# Changing a minibinder against a Micromonospora flavin reductase

The starting design is a 65-residue minibinder that lays two helices, joined by a loop, against a helical surface of its target. That target is RutF, an NADH-FMN oxidoreductase of the flavin reductase (DIM6/NTAB) family from Micromonospora, possibly represented here by a single domain. Every structure below is a model, and every effect on binding is a prediction rather than a measurement.

Target sequence: MNEPPPAPASHQPLRPLWVCRIDAYPWPCADARLHLTAEFRGRTLALTLFLATHYVEALGDLHTIDPELGAPPDSRVLYERFLGWVPVRRHE

Starting design: NENGETEEERRRRERREELLRAAFEAFELVFRSIEEKGLKSPETRRLQRDFLTKANEYVAFAKSQ

On the binder's first helix, L20, A23 and F24 gather around target L49, while F27 lies among target A52, Y55, V56, Y79 and L83. In the binder's loop, L39 meets target L59 and H63. Its second helix sets Q48, F51, L52, A55 and Y58 along a strip running from target V56 back to A46.

Each mutant is made from the template, meaning the best design so far, and is compared with it. All changes are in the binder, and target residues are always identified as such.

1. The first mutant changes F to V at position 27 and L to N at position 39. F27 sits among target A52, Y55, V56, Y79 and L83, and L39 touches target L59 and H63. The pair is predicted to bind far worse, and the model finds no reliable placement for it. Valine may be too short to fill the space of the ring, though the loop change could also contribute.

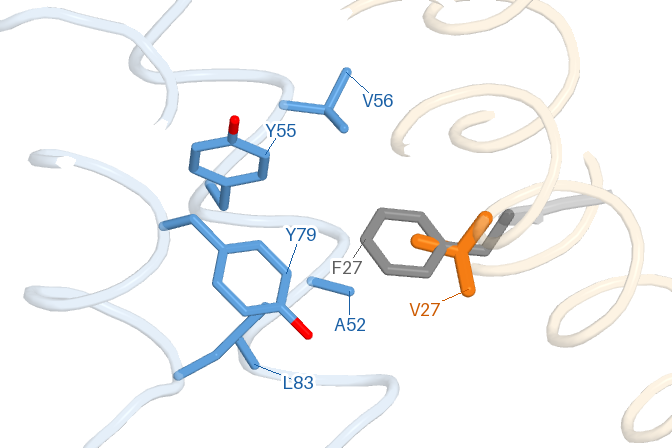
F to V at position 27 beside target A52, Y55, V56, Y79 and L83, with the old side chain gray, the new one orange and target residues blue. Here and below, any dashes link polar atoms that lie close in one sampled model; only those that persist from model to model count as bonds in the text.

2. Next come A to V at position 23, which touches target L49, and L to Y at position 52, which touches target T53 and V56. This mutant scores far below the template. Its position on the target is uncertain, but both changes add bulk where the surfaces already meet, so crowding is a plausible cause.

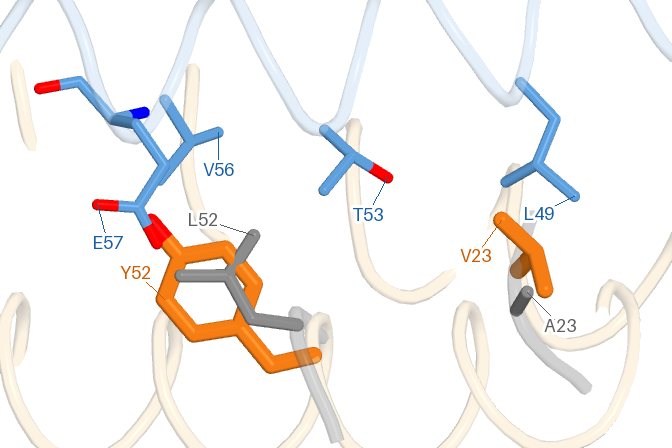
L to Y at position 52 and A to V at position 23, near target L49, T53, V56 and E57.

3. This mutant combines F to Y at position 27, Q to E at position 48 and L to D at position 52. F27 occupies the hydrophobic patch around target Y55 and Y79, Q48 rests on target V56, and L52 on target T53 and V56. The calculation strongly disfavors the combination and yields no dependable contacts. Burying a hydroxyl and two carboxylates against a largely nonpolar surface would probably be costly, since they must shed water.

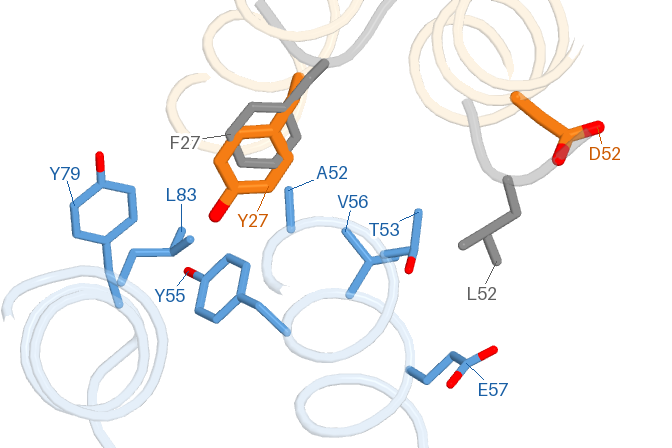
F to Y at position 27 and L to D at position 52, with target T53, Y55, V56 and Y79 among their neighbors.

4. Here F to Y at position 27 and Q to E at position 48 accompany L to I at position 39. The old residues touch, respectively, the patch around target Y79, target V56, and target L59 and H63. Binding is predicted to weaken greatly, with no settled arrangement of the complex. Keeping L52 is therefore not enough, and changes that roughly preserve size can still matter, perhaps through polarity or branching.

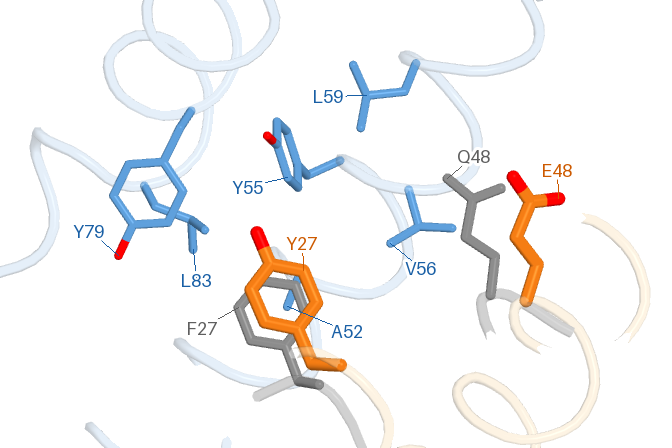
F to Y at position 27 and Q to E at position 48, facing target Y55, V56, L59 and Y79.

5. The changes are F to I at position 27, F to D at position 51 and L to E at position 52. All three old residues touch target V56, and F51 also covers target L49, A52 and T53. The mutant scores far below the template and cannot be placed with confidence. Losing two rings while adding two charges likely dismantles the hydrophobic center of the interface.

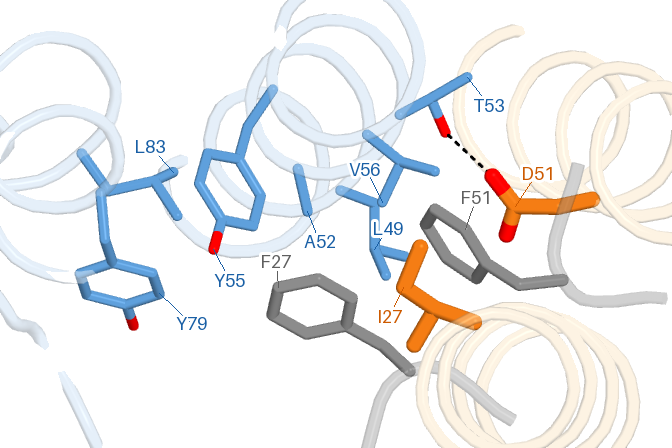
F to I at position 27 and F to D at position 51, against target L49, A52, T53, V56 and Y79.

6. On the first helix, F to W at position 24 joins F to Y at position 27 and I to E at position 34. F24 lies against target L45, T48 and L49, F27 fills the patch around target Y79, and I34 only grazes target L59 and S75. This set is predicted to bind much worse. With no trustworthy geometry, the effects of larger aromatics and a new charge cannot be separated.

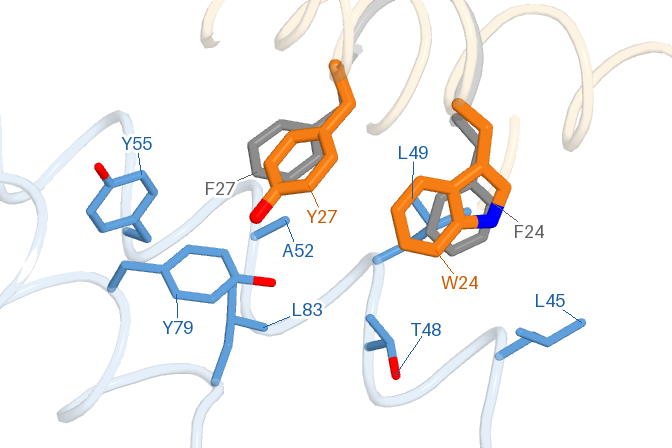
F to Y at position 27 and F to W at position 24, near target L45, T48, L49, Y55 and Y79.

7. This mutant pairs F to I at position 24, which contacts target L45, T48 and L49, with F to Y at position 27, which contacts the patch around target Y79. It is heavily disfavored by the calculation, and its binding mode is unresolved. The repeated losses with Y27 suggest that the patch accommodates a hydroxyl poorly, although that change has always had company.

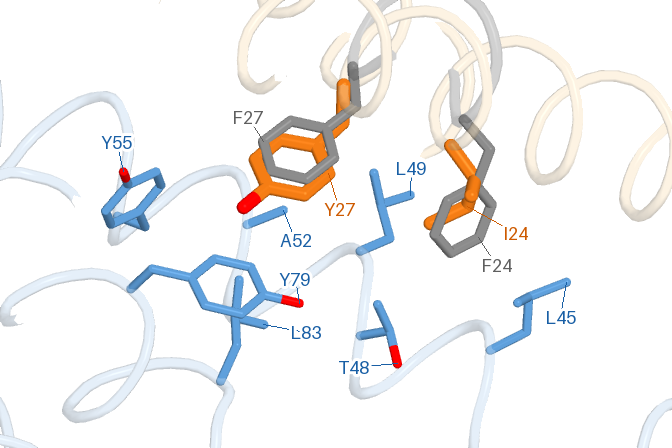
F to Y at position 27 and F to I at position 24, alongside target L45, T48, L49, Y55 and Y79.

8. Now the changes are K to H at position 40, a loop residue with no consistent target contact, and A to S at position 55, which rests on target L49. Together they are predicted to strengthen binding greatly, and the mutant becomes the template. S55 forms a hydrogen bond with target T53, while H40 brushes target H63. Serine plausibly supplies a polar partner with little added bulk, but either change, or both, could account for the gain.

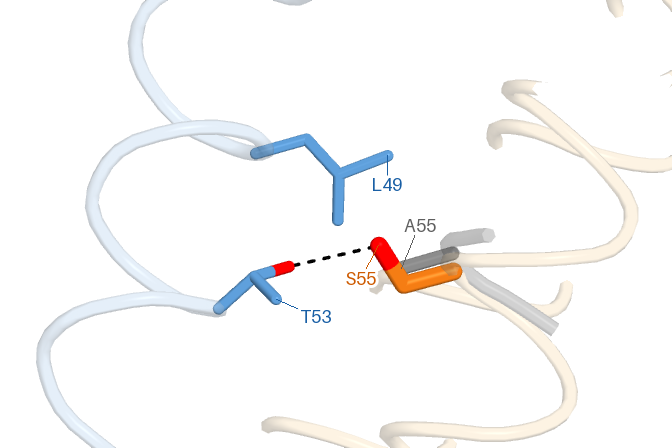
A to S at position 55, with target L49 and T53.

9. This mutant carries E to Y at position 35, F to L at position 51 and S to G at position 55. E35 has no lasting contact, F51 spans target L49, A52, T53 and V56, and S55 bonds to target T53. It scores far below the template, without a credible bound position. Leucine may cover less surface than the ring, and glycine both removes the hydroxyl and tends to destabilize helices.

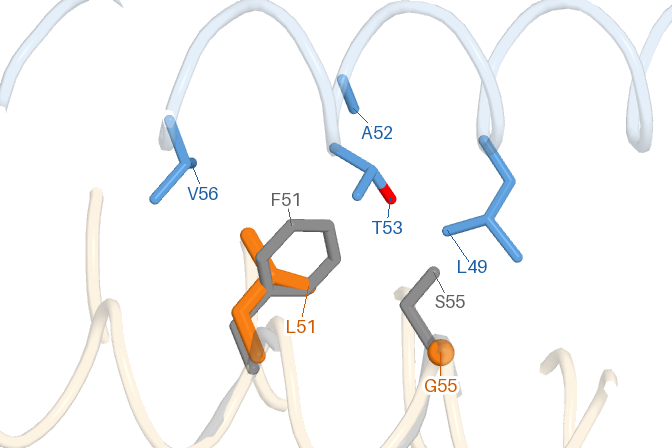
F to L at position 51 and S to G at position 55, overlaid on the template's pose near target L49, A52, T53 and V56.

10. F to I at position 27 comes with R to E at position 45 and F to W at position 51. The two phenylalanines share target A52 and V56, whereas R45 makes no regular contact. Predicted binding is far worse, and the model cannot seat the binder reliably. Both replacements for phenylalanine are hydrophobic, which hints that shape matters too, though the charge reversal may play a part.

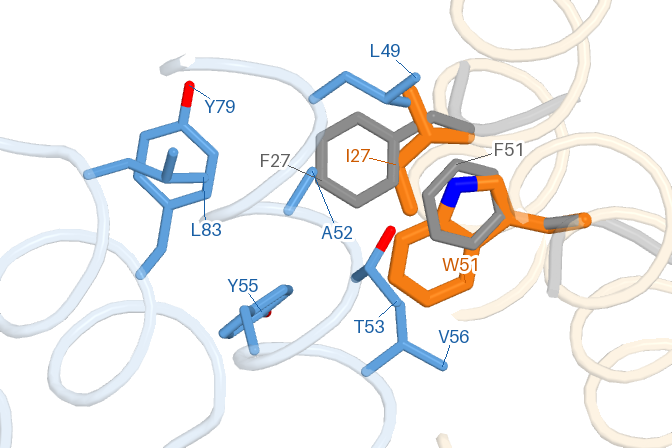
F to I at position 27 and F to W at position 51, overlaid on the template's pose beside target L49, A52, V56 and Y79.

11. The next set is F to R at position 27 and L to M at both positions 39 and 52. F27 sits in the patch around target Y79, L39 meets target L59 and H63, and L52 now touches only target V56. The calculation strongly disfavors this mutant and leaves its contacts uncertain. A charged arginine in a hydrophobic site is the likeliest difficulty, although the methionines cannot be excluded.

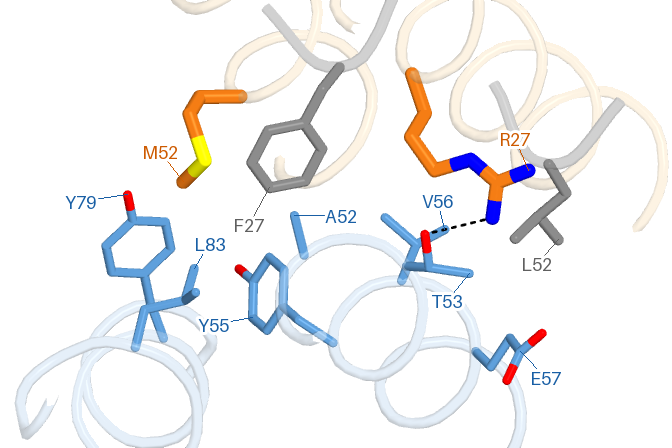
F to R at position 27 and L to M at position 52, among target T53, Y55, V56, Y79 and L83.

12. This mutant changes F to A at position 51, which covers target L49, A52, T53 and V56, and L to M at position 52, which touches target V56. It is predicted to bind far worse. A51 keeps no stable contact, and M52 lies against target T53. Elsewhere, F27 trades target Y55 and Y79 for target L49 and T53, F24 loses target L49, and L20 gains target A46. The binder appears to shift toward the gap, suggesting that the F51 ring helps hold the whole interface in register.

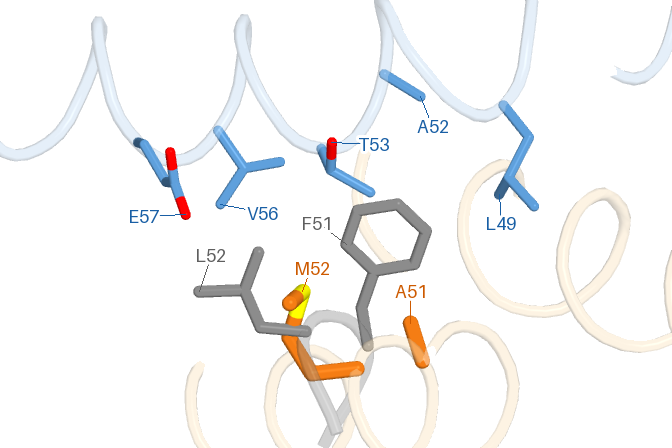
F to A at position 51 and L to M at position 52, with target L49, A52, T53, V56 and E57.

13. Here the changes are E to P at position 2, F to L at position 24 and L to P at position 39. E2 has no persistent contact, F24 touches target L45, T48 and L49, and L39 touches target L59 and H63. The mutant scores above the template and replaces it. P2 remains unengaged, L24 keeps the partners of the old ring, and P39 retains target L59. H40 now hydrogen-bonds to target H63, and I34 settles against target Y55. Proline may shape the loop so that H40 reaches its partner, but the gain belongs to the three changes together.

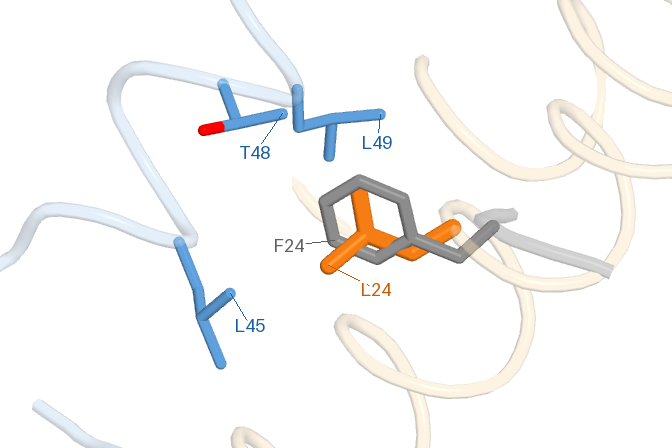
F to L at position 24, against target L45, T48 and L49.

14. On the second helix come S to E at position 55, which bonds to target T53, and Y to R at position 58, which leans on target L49. Predicted binding is essentially unchanged, so the template stays. E55 lies against target L49 and T53, and R58 keeps target L49. P39 gains target S75 and L52 gains target T53, while L20, L24 and F27 lose target L49, T48 and V56, respectively. The carbon stems of the charged side chains may provide enough packing to offset the missing hydrogen bond.

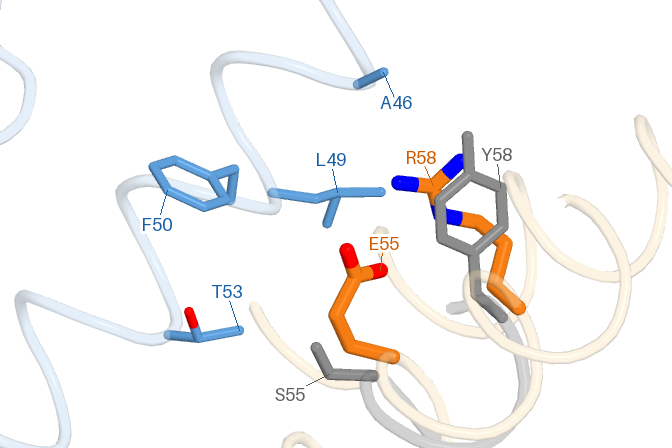
S to E at position 55 and Y to R at position 58, near target A46, L49, F50 and T53.

15. This mutant has F to R at position 31, which touches target Y79, and P to N at position 39, which touches target L59. It scores about level with the template and is not carried forward. R31 still meets target Y79, and N39 contacts target L59 and H63, hydrogen-bonding to the latter. H40 loses its own bond to target H63, and I34 leaves target Y55. One hydrogen bond seems to substitute for another. The tolerance of N39 here also points toward V27 as the problem in the first mutant, though the backgrounds differ.

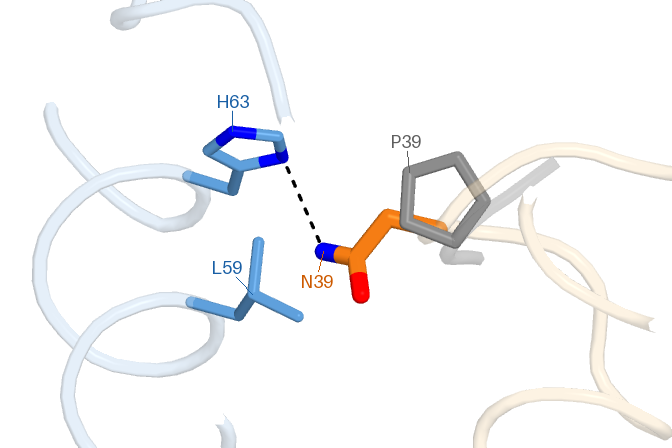
P to N at position 39, beside target L59 and H63.

16. The changes are L to N at position 24, which lies on target L45, T48 and L49, and H to K at position 40, which touches and hydrogen-bonds to target H63. They are predicted to weaken binding, and the template is kept. N24 reaches only target L45, while K40 touches target H63 without the bond. Reduced hydrophobic coverage and the lost bond are both plausible causes.

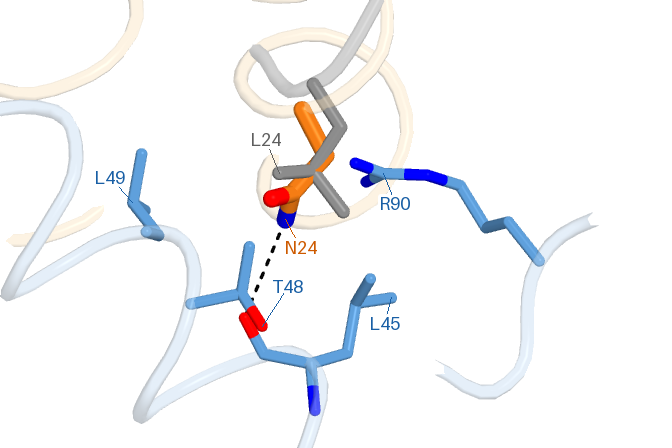
L to N at position 24, with target L45, T48, L49 and R90.

The best design overall is mutant 13, which has a confidently modeled interface and is predicted to bind far better than the start. It carries K to H at position 40 and A to S at position 55 from mutant 8, plus E to P at position 2, F to L at position 24 and L to P at position 39.

Final design: NPNGETEEERRRRERREELLRAALEAFELVFRSIEEKGPHSPETRRLQRDFLTKSNEYVAFAKSQ

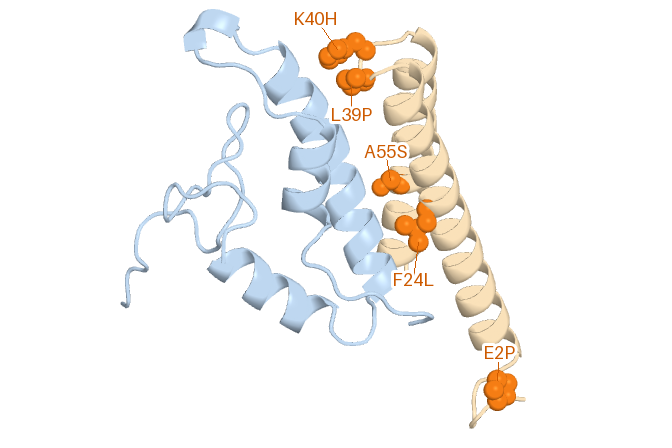
The whole final complex, with the target pale blue, the binder pale orange and side chains that differ from the start as orange spheres.

For this target, the predictions favor a hydrophobic center built on binder F27 and F51. F27 fits among target A52, Y55, V56, Y79 and L83, and F51 covers target L49, A52, T53 and V56. Every mutant that replaces either scores far lower, although each also carries other changes. Around this center, the favored design keeps nonpolar L20, A23 and L24 on target L49, and uncharged Q48 and L52 on target V56. Position 24 needs no aromatic ring, as leucine reaches the same partners.

At the edges, the predictions favor a loop that hydrogen-bonds to target H63, through either H40 or N39, and a side chain at position 55 that engages target T53, as serine does. These margins are more forgiving, accepting charged residues at positions 31, 55 and 58 in the combinations tried. The predictions argue against reshaping the central phenylalanines, bringing charge into the center, adding bulk at positions 23 and 52 together, or making position 24 polar while giving up the bond to target H63.